Recognition of an ACT Domain-Containing Protein by a Nanobody

The target was an ACT domain-containing protein from Abyssisolibacter fermentans, and the sequence used may represent a single domain of it.

Target sequence: MQKTIKAQLKNGLDSLVRVTNILRKKEFNIKDISMTSTSNRCCSDLIITIYENEGLGVKQVINQMEKIIDIYEIREVN

Starting nanobody, 114 residues: QVQLVETGGGLVQPGGSLRLSCTASGFEFDKHKMTWYRQAPGKQRELVAVILHDGSSTNYTDSVRGRFTISRDNTKNMVYLQMNSLKPEDTAVYYCNVVSNPSWGQGTQVTVSS

The starting design sat against a helical stretch of the target around Glu66 and the loop that followed it. Residues are numbered sequentially along each chain, without an antibody numbering scheme. In the binder's first complementarity-determining region (CDR1), His32 and Lys33 lay against target Glu66. His32 also hydrogen-bonded to that residue, and Lys33 to the backbone of target Ile68 and Ile71. In CDR2, Val50 and Leu52 covered target Ile69, while Asn59 hydrogen-bonded to target Asp70. Target Tyr72 was met by binder Thr35, Leu47 and Val50. In CDR3, Val99 rested on target Glu66 and Ile74, and Ser100 hydrogen-bonded to the backbone of Ile74. Binder Arg65, in the framework, stood near another positive charge, target Lys10.

All structures and effects on binding described here were computed, and experiments would be needed to confirm them.

1. Replacing binder leucine 52 with glutamate was predicted to diminish binding greatly. Leu52 had made a hydrophobic contact with target Ile69, and the variant could not be placed on the target with confidence. A carboxylate is costly to strip of water, and an isoleucine side chain probably offered nothing in compensation. The starting design remained the incumbent, the best design so far.

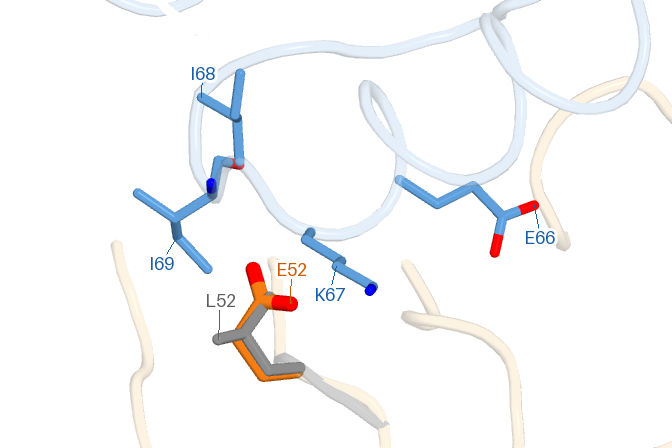
Leucine 52 to glutamate is overlaid on the earlier pose near target Glu66 to Ile69, with the old side chain gray, the new one orange and target residues blue. Dashes in these pictures mark polar contacts in a single prediction; a bond that most other predictions lack is treated as absent in the text.

2. The next design changed binder lysine 33 to alanine and serine 100 to glutamate, and predicted binding fell sharply. No reliable pose emerged. Alanine could not supply the side-chain hydrogen bonds that lysine had made to target Ile68 and Ile71, and glutamate brought a charge to a position that had bonded to the backbone of target Ile74. Either replacement could have been responsible.

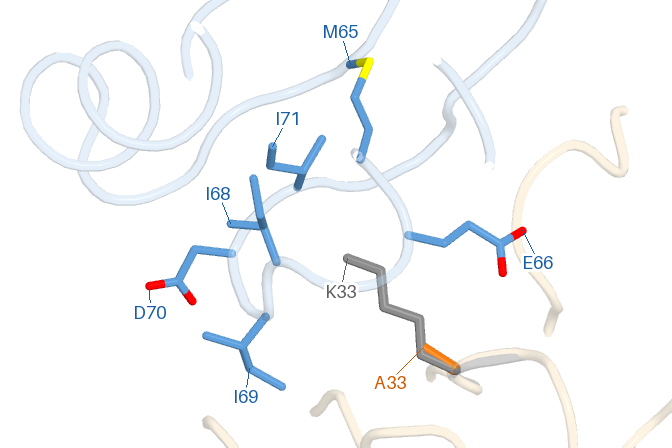
Lysine 33 to alanine is overlaid on the earlier pose beside target Glu66, Ile68 and Ile71.

3. Binder leucine 52 to aspartate was predicted to diminish binding severely. The modelled complex became uncertain, as it had with glutamate. Two acids of different length had now fared alike, which suggested that the difficulty lay in trading a nonpolar partner of target Ile69 for a charged one, whatever its reach.

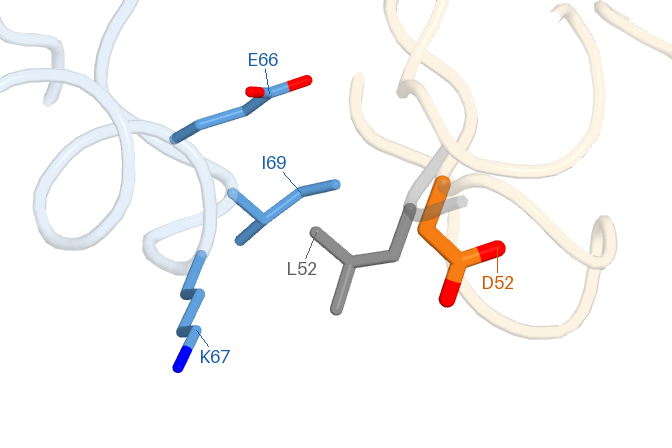
Leucine 52 to aspartate is shown with target Glu66, Lys67 and Ile69.

4. Three binder replacements, lysine 33 to phenylalanine, leucine 52 to tyrosine and serine 100 to proline, together greatly diminished predicted binding. The design had no dependable pose. Phenylalanine lacked lysine's hydrogen-bond donor, tyrosine needed more room beside target Ile69, and proline restricted a backbone that had paired with target Ile74. Each was a plausible liability, but their effects could not be separated.

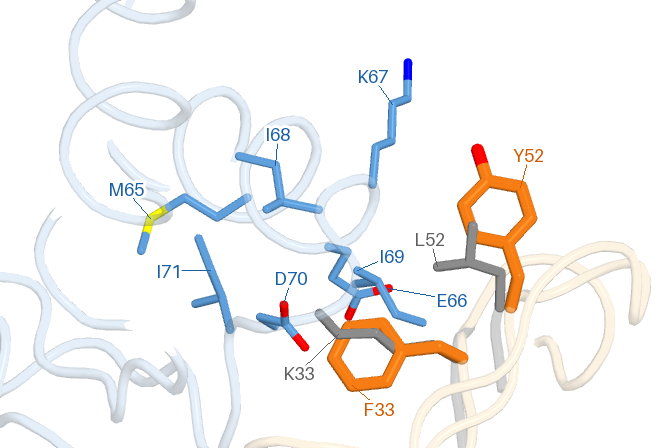
Lysine 33 to phenylalanine and leucine 52 to tyrosine are overlaid on the earlier pose along target Met65 to Ile71.

5. Binder lysine 33 to arginine was predicted to boost binding. Arg33 kept the contact with target Glu66 and the hydrogen bonds to the backbone of Ile68 and Ile71. It added a bond to the backbone of Glu66, and its own backbone also bonded to that residue. The broad guanidinium group, with several donors, probably served this cluster of carbonyls better than a single ammonium group. The pose also shifted: binder Ser57 and Asn59 settled against target Ile69, Asn59 exchanged its hydrogen bond with Asp70 for one with Tyr72, and binder Thr35 and Leu47 lost contact with Tyr72. This design became the incumbent.

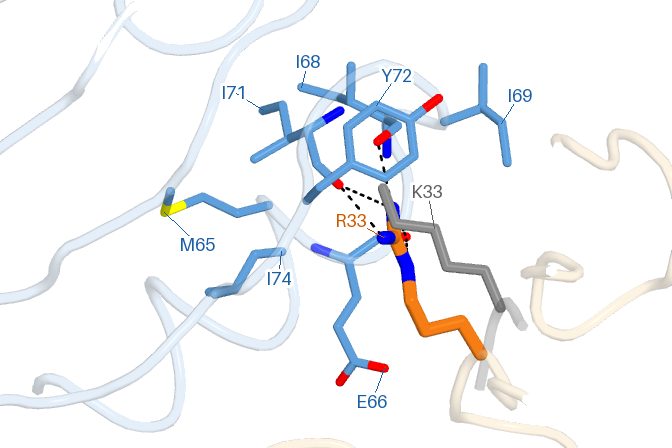
Lysine 33 to arginine is shown with target Glu66, Ile68, Ile71 and their neighbours.

6. Changing binder arginine 33 to glutamate and serine 57 to aspartate was predicted to diminish binding greatly. The variant found no convincing position on the target. Glutamate could not donate hydrogen bonds to the carbonyls that had engaged arginine, and it may have been repelled by target Glu66. Aspartate meanwhile put a charge where serine had rested on target Ile69.

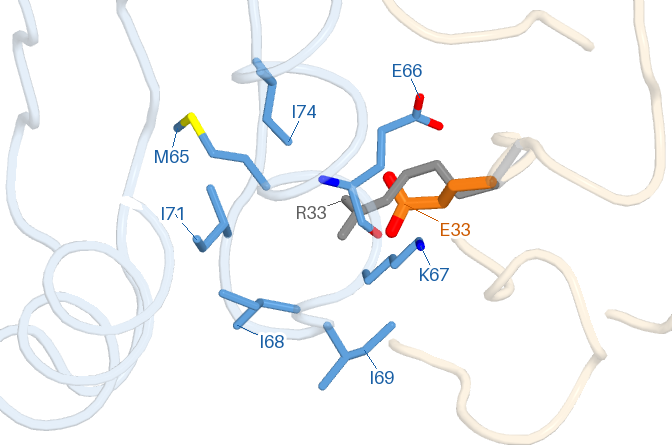
Arginine 33 to glutamate is overlaid on the earlier pose beside target Glu66, Ile68 and Ile71.

7. With binder serine 57 changed to proline, predicted binding dropped far below that of the incumbent. Ser57 had lain against target Ile69, but the contacts of proline could not be established. Because proline removes an amide hydrogen and limits backbone angles, it may have distorted this part of CDR2.

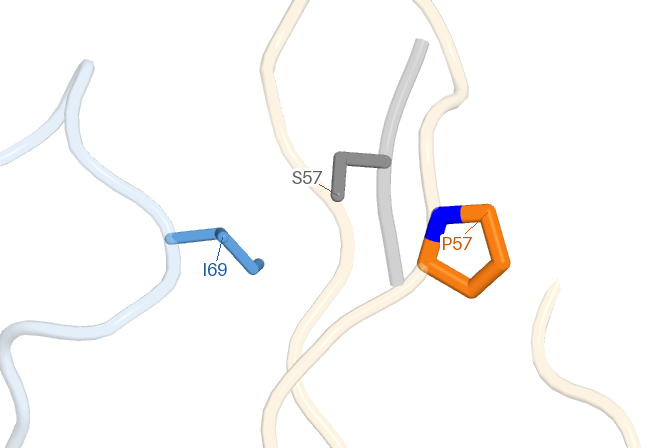
Serine 57 to proline is overlaid on the earlier pose next to target Ile69.

8. Binder serine 57 to phenylalanine was also predicted to diminish binding steeply. A hydrophobic ring might have seemed a natural partner for target Ile69, yet no trustworthy pose resulted. The rigid ring may have been hard to accommodate where serine had fitted, although there were no contacts to confirm this.

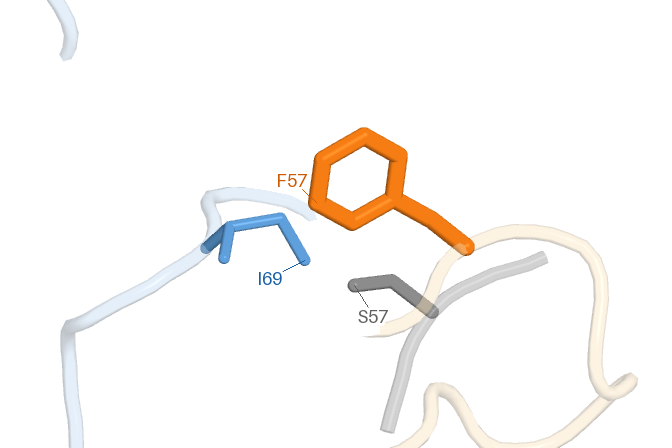
Serine 57 to phenylalanine is shown next to target Ile69.

9. Binder serine 56 to isoleucine, together with serine 100 to alanine, was predicted to boost binding. In the incumbent, Ser100 had only grazed target Ile62, whereas Ala100 sat against it, a suitable setting for a methyl group. Position 56 had no consistent target contact before or after. Elsewhere, binder Leu47 regained its contact with target Tyr72, and Ser57 eased away from target Ile69. The contacts offered a clearer rationale for alanine, but neither replacement was tested alone. Both were carried forward in the new incumbent.

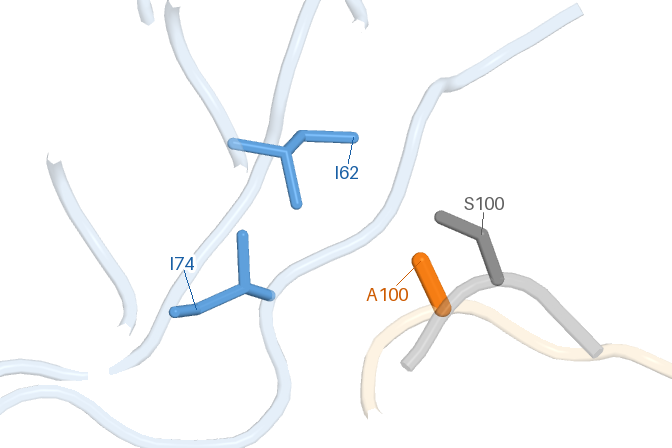
Serine 100 to alanine is shown with target Ile62 and Ile74.

10. Replacing binder histidine 32 with serine greatly diminished predicted binding. His32 had both lain against target Glu66 and hydrogen-bonded to it, while Ser32 scarcely reached it. Serine can form hydrogen bonds, but it was apparently too short to do so here and lacked the surface of the imidazole ring. A new contact between binder His53 and target Lys67 did not make up the loss.

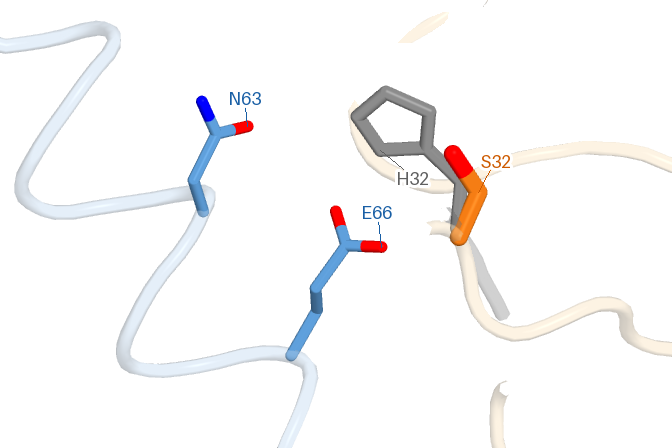
Histidine 32 to serine is shown with target Asn63 and Glu66.

11. A design combining binder lysine 31 to glutamate with alanine 100 to tyrosine was predicted to diminish binding. Position 31 only brushed target Glu66 with either charge. Tyr100 kept the contact with target Ile62 and extended to Lys59, and binder His53 met target Lys67, but binder Val99 lost its contacts with target Glu66 and Ile74. The large ring may have gained surface at its neighbour's expense, though an acid near Glu66 could also have contributed.

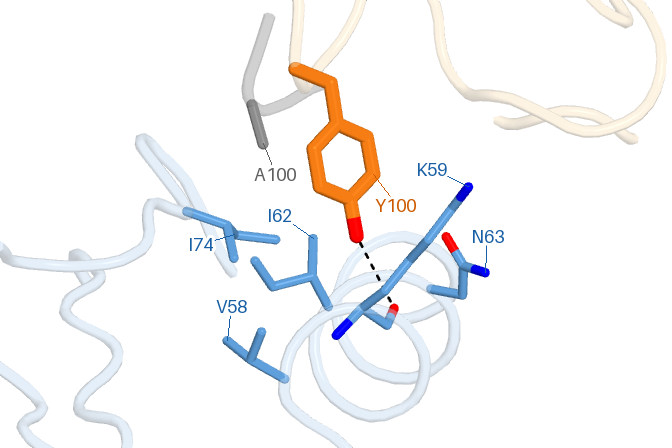
Alanine 100 to tyrosine is shown with target Lys59, Ile62, Ile74 and nearby residues.

12. Binder valine 50 to leucine, threonine 58 to valine and asparagine 59 to aspartate were jointly predicted to boost binding. Val50 had by this stage been only marginally in touch with target Ile69 and Tyr72, and the longer leucine rested on both. Asp59 preserved the contact with Ile69 and the hydrogen bond to Tyr72, added packing against that tyrosine, and formed a salt bridge with target Lys10. Position 58 stayed at the fringe of Ile69. Closer packing and charge pairing were both plausible sources of the gain, and all three replacements passed into the new incumbent.

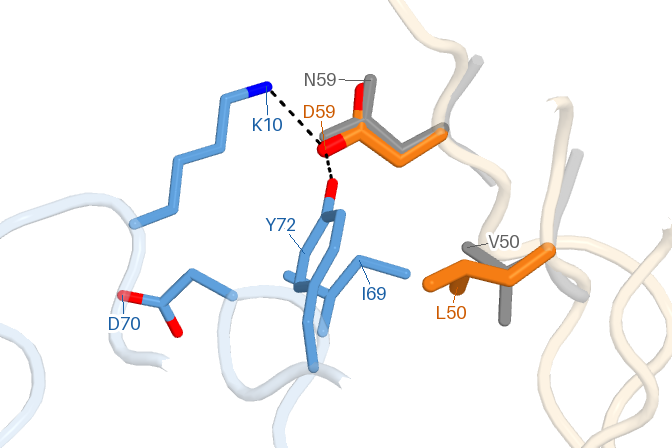
Asparagine 59 to aspartate and valine 50 to leucine are shown with target Lys10, Ile69, Asp70 and Tyr72.

13. Binder arginine 33 to threonine was predicted to diminish binding drastically. No reliable complex was obtained. Threonine was presumably too short, with too few donors, to span the backbone of target Glu66, Ile68 and Ile71. As a single replacement, it showed that a change at position 33 alone could undo the modelled interface.

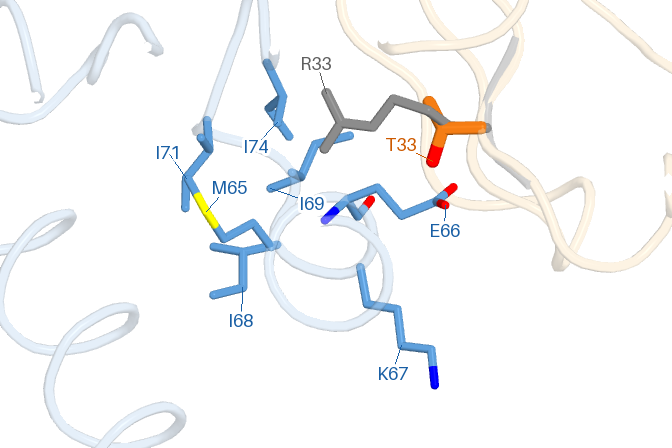
Arginine 33 to threonine is overlaid on the earlier pose beside target Glu66, Ile68 and Ile71.

14. When binder leucine 50 was changed to arginine and alanine 100 to leucine, predicted binding fell heavily. The pose was left uncertain. Arginine introduced a long, charged side chain where leucine had covered target Ile69 and Tyr72. Leu100 added bulk where alanine had fitted against target Ile62 while forming a backbone hydrogen bond with Ile74. Either might have disrupted the fit.

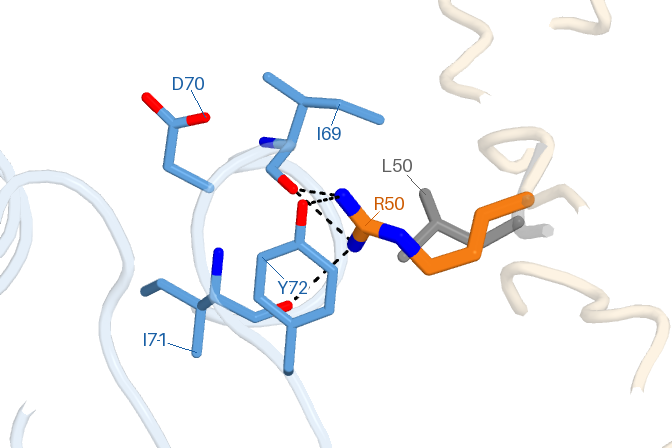
Leucine 50 to arginine is shown with target Ile69 to Tyr72.

15. Binder histidine 32 to lysine, arginine 33 to tyrosine and serine 57 to aspartate were together predicted to diminish binding greatly. The design could not be positioned with confidence. It replaced both CDR1 residues that had held target Glu66 and added an acid near Ile69. Any attraction between the new lysine and Glu66 was evidently insufficient to offset the combined changes.

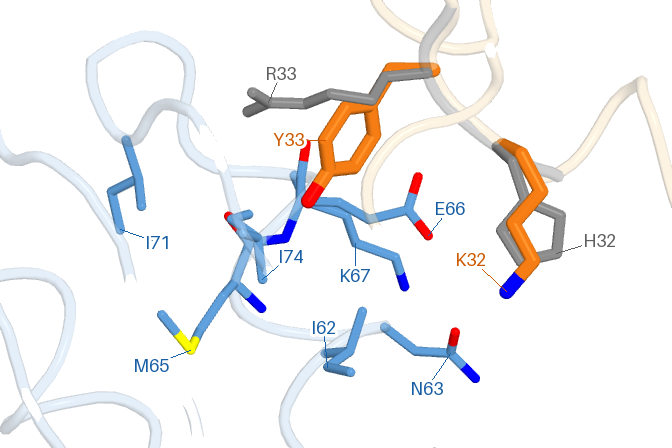
Arginine 33 to tyrosine and histidine 32 to lysine are overlaid on the earlier pose near target Ile62, Glu66 and Ile71.

16. Changing both histidine 32 and leucine 50 of the binder to tryptophan sharply diminished predicted binding. No credible pose remained. His32 had already fitted against target Glu66, and Leu50 against Ile69 and Tyr72, so a bulky indole at either site may have held the two surfaces apart.

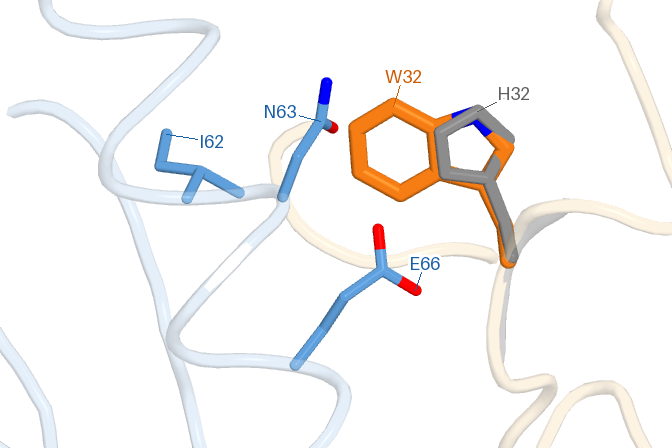
Histidine 32 to tryptophan is overlaid on the earlier pose near target Ile62, Asn63 and Glu66.

17. Binder serine 57 to arginine was predicted to leave binding essentially unchanged. Serine had been only lightly in contact with target Ile69, and arginine skimmed Ile69 and Lys67. Binder His53 gained a contact with Lys67, while Leu50 lost its contact with Ile69. Size alone therefore seemed not to explain the earlier phenylalanine result. Arginine's flexibility may have mattered, as may the neighbouring replacements adopted since. The incumbent kept its serine.

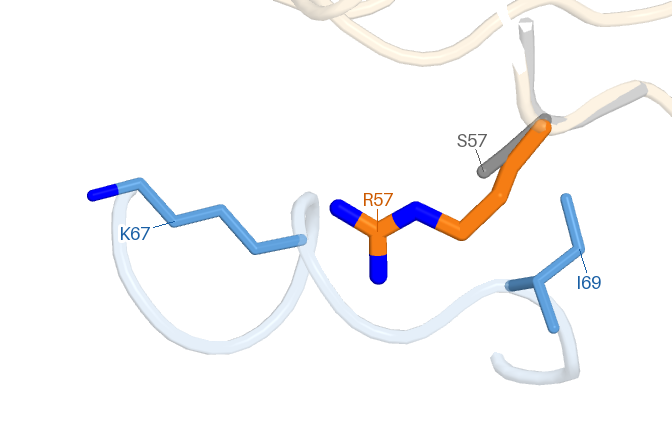
Serine 57 to arginine is shown with target Lys67 and Ile69.

18. Binder arginine 33 to glutamate, paired with leucine 52 to methionine, was predicted to diminish binding severely. The variant had no well-defined pose. Losing arginine's hydrogen bonds to the target backbone was the likelier cause, given the threonine result. Methionine preserved nonpolar character beside target Ile69, but its own effect remained unknown.

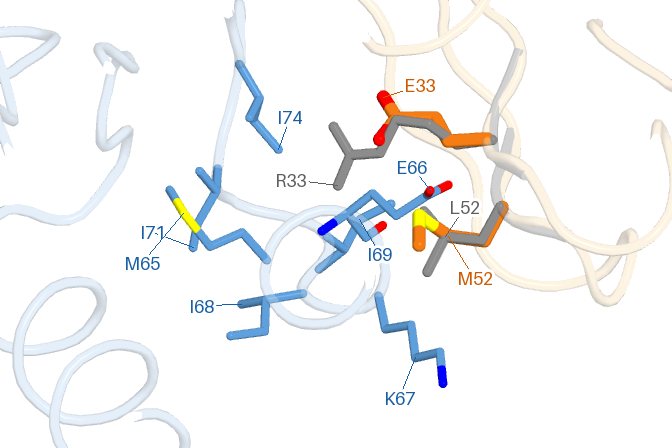
Arginine 33 to glutamate and leucine 52 to methionine are overlaid on the earlier pose near target Glu66, Ile68, Ile69 and Ile71.

The best design overall was design 12, which differed from the start by Arg33, Leu50, Ile56, Val58, Asp59 and Ala100. It was predicted to bind far better than the starting nanobody, and its interface was modelled with moderate confidence.

Final sequence: QVQLVETGGGLVQPGGSLRLSCTASGFEFDKHRMTWYRQAPGKQRELVALILHDGISVDYTDSVRGRFTISRDNTKNMVYLQMNSLKPEDTAVYYCNVVANPSWGQGTQVTVSS

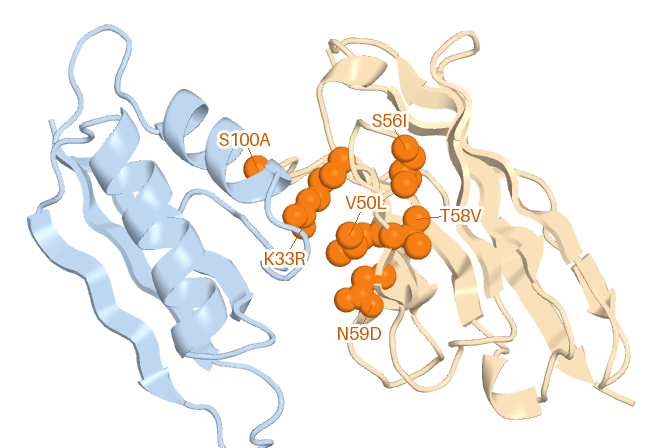
The final complex is shown with the target pale blue, the binder pale orange and the side chains that differ from the start as orange spheres.

The predictions favored a binder that held target Glu66 and the adjoining backbone with hydrogen bonds and covered the nearby hydrophobic residues with side chains of moderate size. Binder position 33 called for a long hydrogen-bond donor, with arginine preferred to lysine, and histidine at 32 supplied both packing and a hydrogen bond to Glu66. Leucines at 47, 50 and 52 covered the patch formed by target Ile69 and Tyr72, where binder Asp59 also bonded to Tyr72 and paired with target Lys10. Binder Val99 and a small Ala100 fitted against target Ile62 and Ile74. The support for Leu50, Asp59 and Ala100 came from combined replacements, and Ile56 and Val58 accompanied them with no clear role at the interface.

The predictions disfavored acids at binder position 52, serine at 32, threonine at 33, and proline or phenylalanine at 57. Less directly, the combined designs argued against alanine, acidic or aromatic residues at 33, arginine or tryptophan at 50, lysine or tryptophan at 32, and proline, glutamate or bulky residues at 100. Charged side chains appeared most useful where they had specific partners, as Arg33 had in the target's backbone carbonyls and Asp59 had in target Lys10.